Mutating a minibinder against an HTH domain-containing protein

The target was an HTH domain-containing protein from Micrococcales.

Target sequence: MPKGLIEETLTAISGVVRDADSAVSATEVATTLELSRVTVRRYLEHLVKTKQAVKQPRYGTPGRPEYEYRWV

Starting binder sequence: DDEEEKQIIREKLRIARNLLRFVVRRVRRNGRRRSRKVRRLIDQLRQLLARIRERGFEDPEAREEIRRIERELRRLQ

Binding was never measured, and all the structures and effects described here were computed.

The first variant combined L41→M and R51→E in the binder's second helix. L41 had rested against target G15 and D19, while R51 had formed a salt bridge with target E7 and a hydrogen bond with target T11. The pair was predicted to be a large setback and was dropped. No reliable complex emerged. Glutamate beside E7 may have replaced attraction with repulsion, although the methionine could also have contributed.

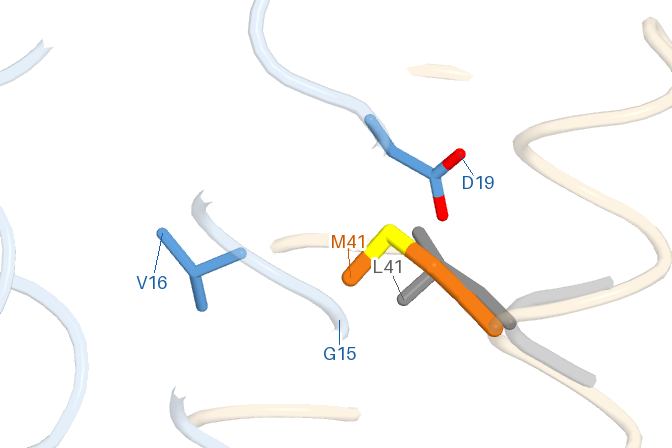
L41→M near target G15, V16 and D19, with the old side chain in gray, the new one in orange and target residues in blue. The close-ups each come from a single predicted structure, whose polar contacts are dashed; some don't hold up in repeat predictions, and the text doesn't count them.

E11→H changed a first-helix residue that had no steady contact with the target. Introduced into the starting design, it produced a predicted gain in binding, and this variant became the parent for further mutations. The histidine only grazed target I6 and T9, while binder I15 gained a contact with target L35. Removing a negative charge near an acidic stretch of the target may have mattered more than the histidine's light touch.

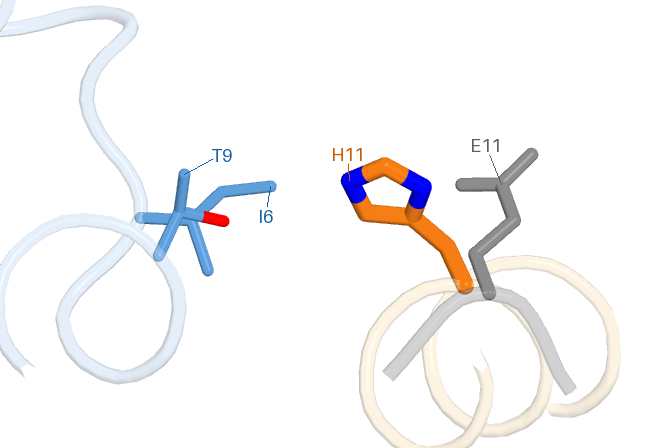
E11→H with target I6 and T9.

F22→I replaced a first-helix ring that lay against target V16, D19 and T32. Relative to the parent, the variant was expected to bind far worse, and it was discarded. The model could not place it with confidence. A shorter, branched side chain probably could not span the surface that the flat ring had covered.

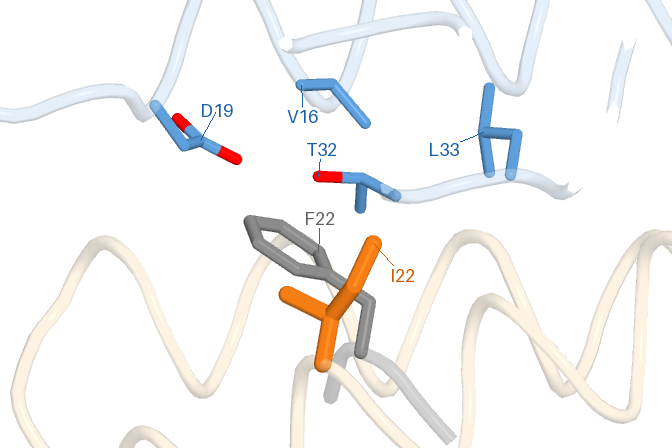
F22→I with target V16, D19, T32 and L33.

L19→I and L48→D altered a leucine on each helix. Binder L19 had touched target A12, and L48 had touched target E8 and T11. The combination was a severe setback in the prediction and was not kept. Its position on the target was uncertain. Aspartate would bring negative charge close to E8, and isoleucine branches nearer the backbone than leucine, so either could have spoiled the fit.

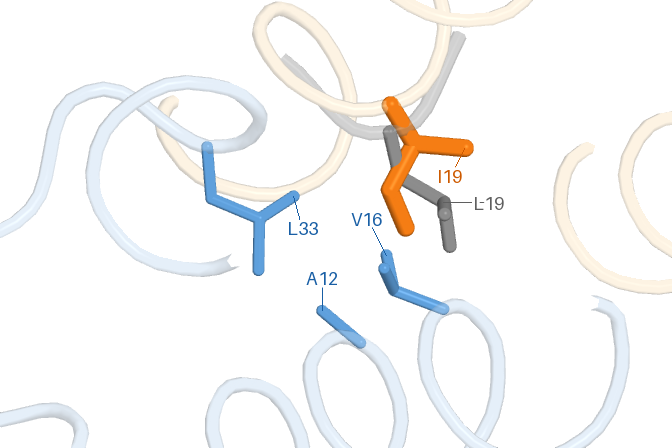
L19→I with target A12, V16 and L33.

R51→F removed the arginine that leaned on target E7 and hydrogen-bonded to target T11. In the parent, this mutation alone produced a large loss in predicted binding, so arginine stayed. No convincing binding mode was found. Phenylalanine cannot make the side-chain hydrogen bond to T11, which suggested that this site needed a polar group.

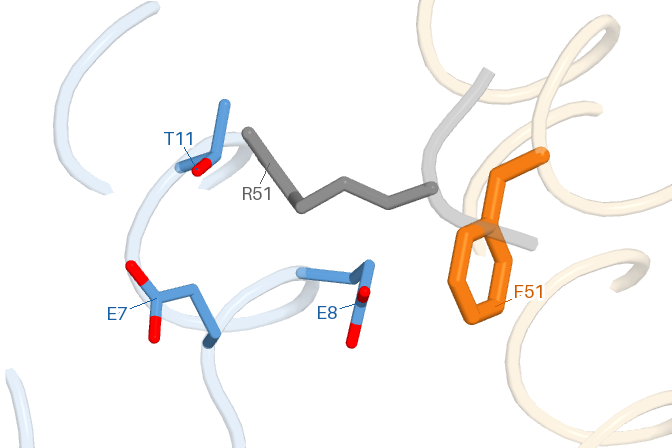
R51→F with target E7, E8 and T11.

K12→N shortened a first-helix lysine that touched target I6 and formed a salt bridge with target E8. Compared with the parent, the variant was modelled as binding much worse and was set aside. Asparagine still touched E8 and hydrogen-bonded to it. Binder H11 gained a hydrogen bond to target T9, L19 reached target L33, and R55 paired with E8. Meanwhile, binder K37 lost a hydrogen bond to the backbone of target D19, and L48 lost target T11. The binder may have shifted, but these exchanges did not explain so large a drop.

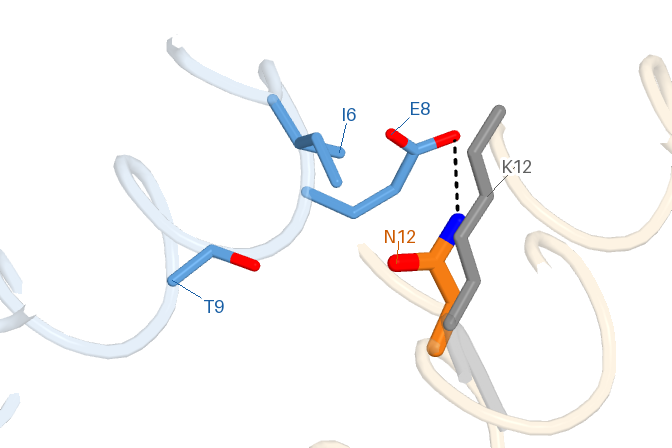
K12→N with target I6, E8 and T9.

K12→L and L41→H changed the same lysine, with its contacts to target I6 and E8, and the leucine beside target G15 and D19. This was likely a major setback for predicted binding, and the parent stood. L12 kept only its packing against E8, and H41 kept only D19. Binder H11, L19 and R40 gained contacts with target T9, L33 and D19, respectively. However, binder L19 left target A12, and F22 left target V16 and D19. Perhaps the bulky, polar histidine fitted poorly over G15 and loosened the nonpolar center, though its effect was not isolated.

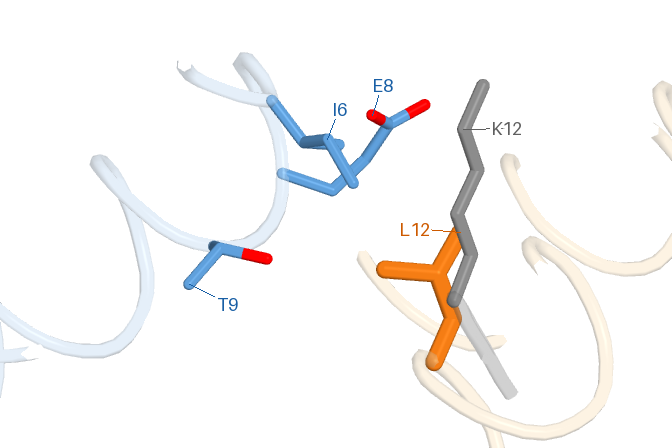
K12→L with target I6, E8 and T9.

I15→V and Q44→F came next. Binder I15 had contacted target L35, while Q44 had just brushed target T11 and G15. Together they produced a steep loss in computed binding and were rejected. The complex could not be modelled reliably. Valine may have fallen short of L35, or phenylalanine may have been too large to sit against the target helix.

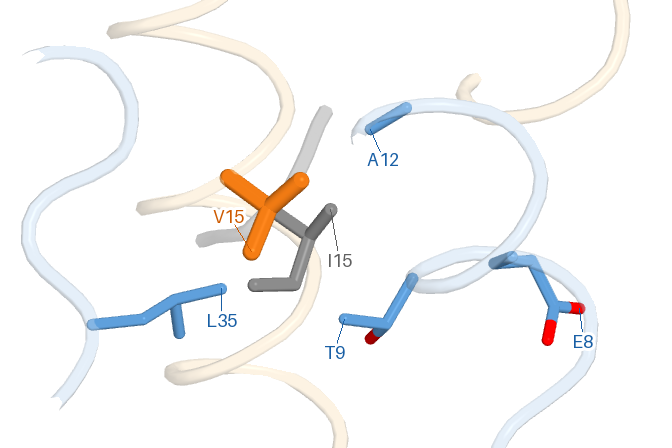
I15→V with target E8, T9, A12 and L35.

L19→M and L41→D replaced the binder leucines that met target A12 and target G15 and D19, respectively. The variant was expected to bind far more weakly than the parent and went no further. It had no dependable placement. An aspartate facing target D19 was a plausible source of repulsion, but the methionine's share remained unknown.

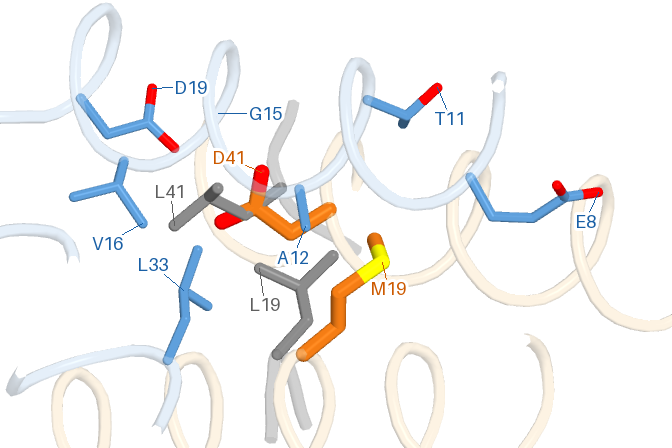
L19→M and L41→D with target E8, T11, A12, G15, V16, D19 and L33.

R14→E and R26→F removed arginines from the first helix. R14 had no lasting target contact, whereas R26 lay against target D19 in a salt bridge. The prediction was a large setback, and both arginines were retained. No clear complex formed in the model. Losing the bridge was a likely cause, and making the binder less positive toward an acidic surface may have added to it.

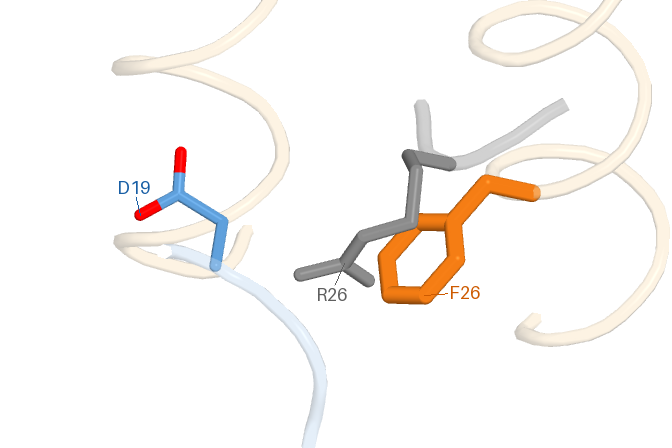
R26→F with target D19.

F22→Y and I42→M paired a change to the ring over target V16, D19 and T32 with one at a second-helix residue that made no steady target contact. Introduced into the parent, they produced a gain in predicted binding, and both passed into the new parent. Tyrosine preserved the ring's contacts and added a hydrogen bond to D19, while M42 still did not engage the target. The hydroxyl offered the simplest explanation, although an indirect effect of methionine could not be excluded.

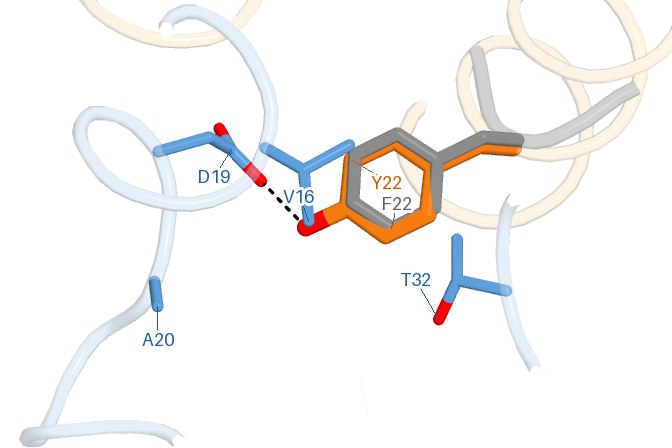
F22→Y with target V16, D19, A20 and T32.

R26→Y and R51→Q replaced the binder arginine paired with target D19 and the one now paired with target E7 and E8. Relative to the parent, this variant was predicted to bind far worse and was abandoned. The model found no settled arrangement for it. Neither replacement could form a salt bridge, so the binder may have lost too much attraction at opposite ends of the site.

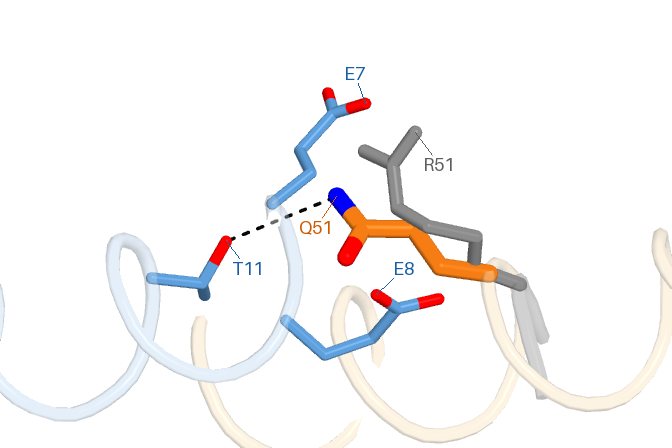
R51→Q with target E7, E8 and T11.

Q44→T and R51→Q were then combined. Q44 had skimmed target T11 and G15, and R51 had bridged to target E7 and E8. The pair was a predicted improvement and was carried forward as the parent. T44 settled against T11, while Q51 hydrogen-bonded to E7 and T11 and lay against E7 and E8. Binder I15 and Q47 gained contacts with target T9 and T11, respectively, while K12, L41 and L48 lost theirs with target I6, G15 and T11. Neither mutation could take sole credit, but neutral hydrogen bonding apparently sufficed at position 51. That pointed to R26→Y as the likelier problem in the preceding variant.

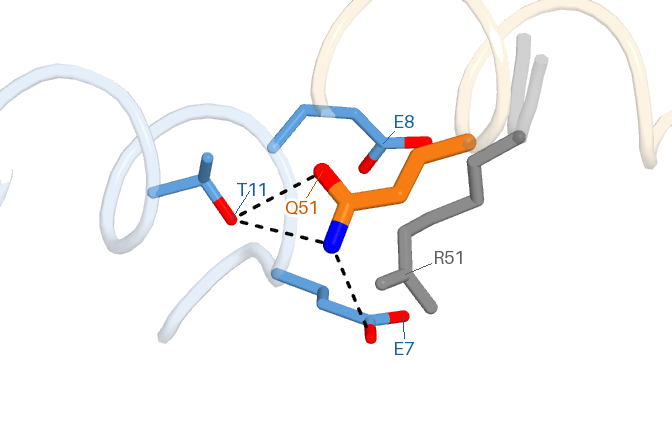
R51→Q with target E7, E8 and T11.

Y22→F and L48→Q removed the hydroxyl that bonded to target D19 and replaced the leucine touching target E8. They produced a large loss in modelled binding, so the parent was unchanged. No trustworthy complex was obtained. Since earlier parents had accommodated F22, suspicion fell on the polar replacement for L48, possibly compounded by the missing hydrogen bond.

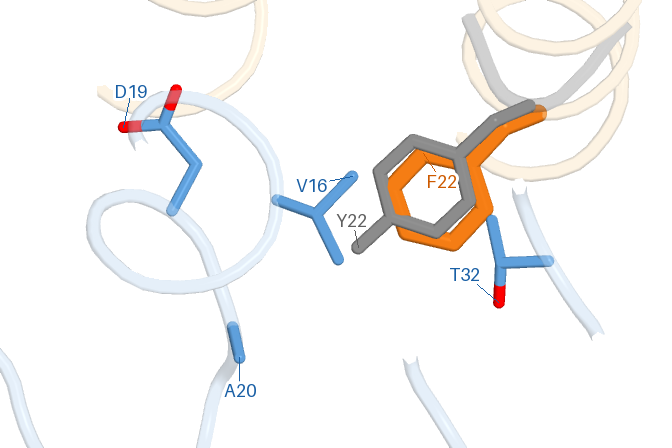
Y22→F with target V16, D19, A20 and T32.

K12→L and R40→S replaced the lysine paired with target E8 and a second-helix arginine that pressed against the like-charged target R18. The variant was expected to bind about as well as the parent and was not adopted. L12 still touched E8, and both S40 and binder T44 hydrogen-bonded to R18. Binder R14 bonded to the backbone of target E34 and L41 regained target G15, while Q51 lost its packing against target E7. Relief of repulsion at R18 may have offset the lost salt bridge.

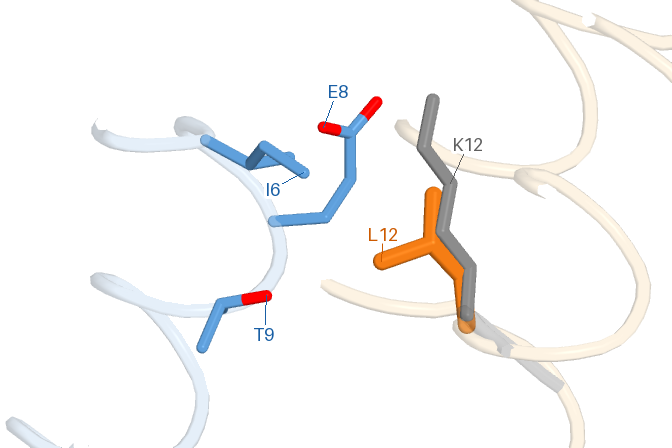
K12→L with target I6, E8 and T9.

Q51→E charged the binder glutamine that touched target E7 and E8 and hydrogen-bonded to target E7 and T11. It was a setback for predicted binding, and glutamine stayed. Glutamate kept the packing and the bond to T11, and binder L41 regained target G15, but the bond to E7 disappeared. Because the side chains are nearly identical in shape, the likely cause was the acid itself, repelled by E7 and E8 and unable to donate a hydrogen bond.

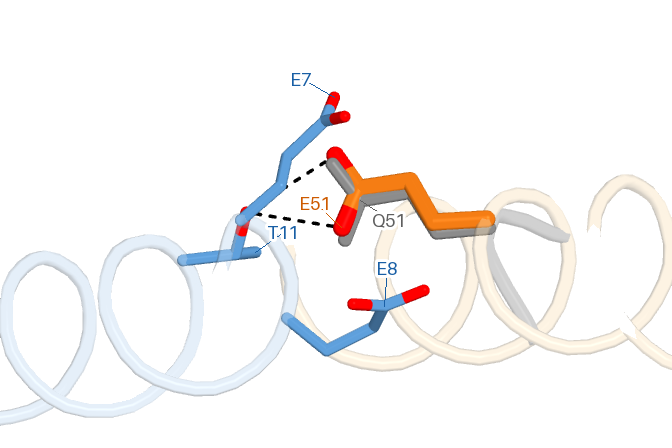
Q51→E with target E7, E8 and T11.

K12→E and T44→N reversed the charge paired with target E8 and replaced the threonine against target T11. In the parent, they produced essentially no net change in predicted binding and were not retained. E12 touched target I6, E8 and T9, hydrogen-bonding to the side chain and backbone of T9. N44 bonded to the backbone of T11 and touched target G15. Binder R55 formed a salt bridge with E8, while Q51 no longer lay against target E7. The new bonds and the substitute bridge may have compensated for the lysine.

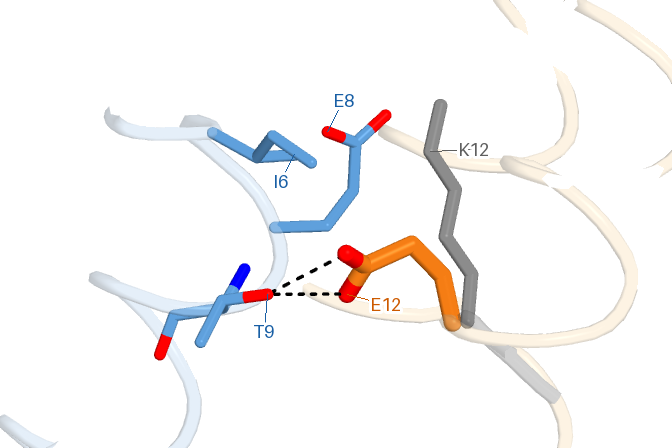
K12→E with target I6, E8 and T9.

L19→R and L48→A changed the binder leucines that contacted target A12 and L33 and target E8, respectively. Relative to the parent, the variant was predicted to bind much worse and was discarded. It could not be positioned with any certainty. Arginine would put a charge into a nonpolar patch and alanine would leave a gap, and either might have been enough.

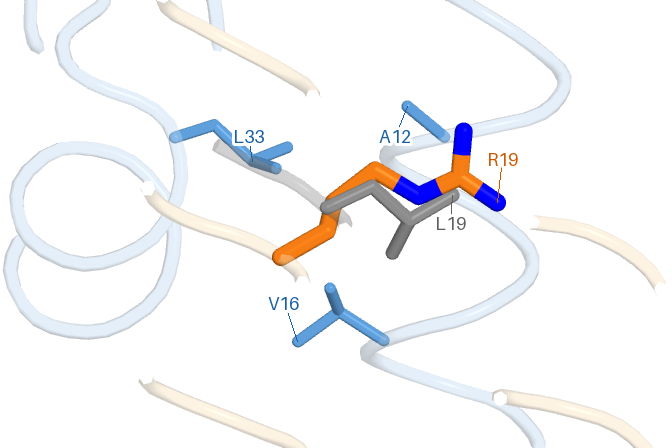
L19→R with target A12, V16 and L33.

The best design overall carried E11→H, F22→Y, I42→M, Q44→T and R51→Q. It was predicted to bind far better than the starting design, with a confidently modelled interface.

Final binder sequence: DDEEEKQIIRHKLRIARNLLRYVVRRVRRNGRRRSRKVRRLMDTLRQLLAQIRERGFEDPEAREEIRRIERELRRLQ

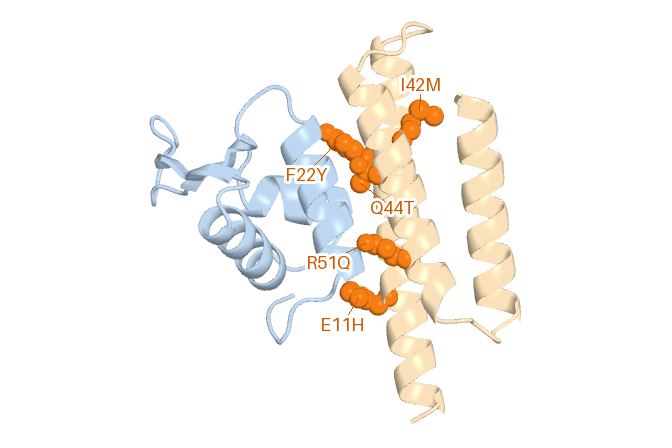
The whole final complex, with the target in pale blue, the binder in pale orange and the side chains that differ from the start as orange spheres.

Against this target, the predictions favored a nonpolar center bordered by polar contacts. Binder position 22 was best served by an aromatic ring across target V16, D19 and T32, with tyrosine adding a hydrogen bond to D19. Isoleucine there was strongly disfavored. Binder I15 covered target T9 and L35, L19 covered target A12 and L33, and L41 and L48 met target D19 and E8. The results favored keeping all four, although each was changed only alongside another mutation.

At the edges, they favored retaining binder R26 against target D19, a hydrogen-bond donor such as glutamine at position 51 for target E7 and T11, and histidine over glutamate at position 11. Modest polar side chains suited position 44. Position 12 accepted leucine or glutamate in particular combinations, but not asparagine alone. Binder N18, R21 and K37 held target L33, E34 and D21 in the final model and were never varied. The predictions argued against phenylalanine or glutamate at position 51 and, less directly, against acids at 41 and 48, where they would face the target's own negative charges.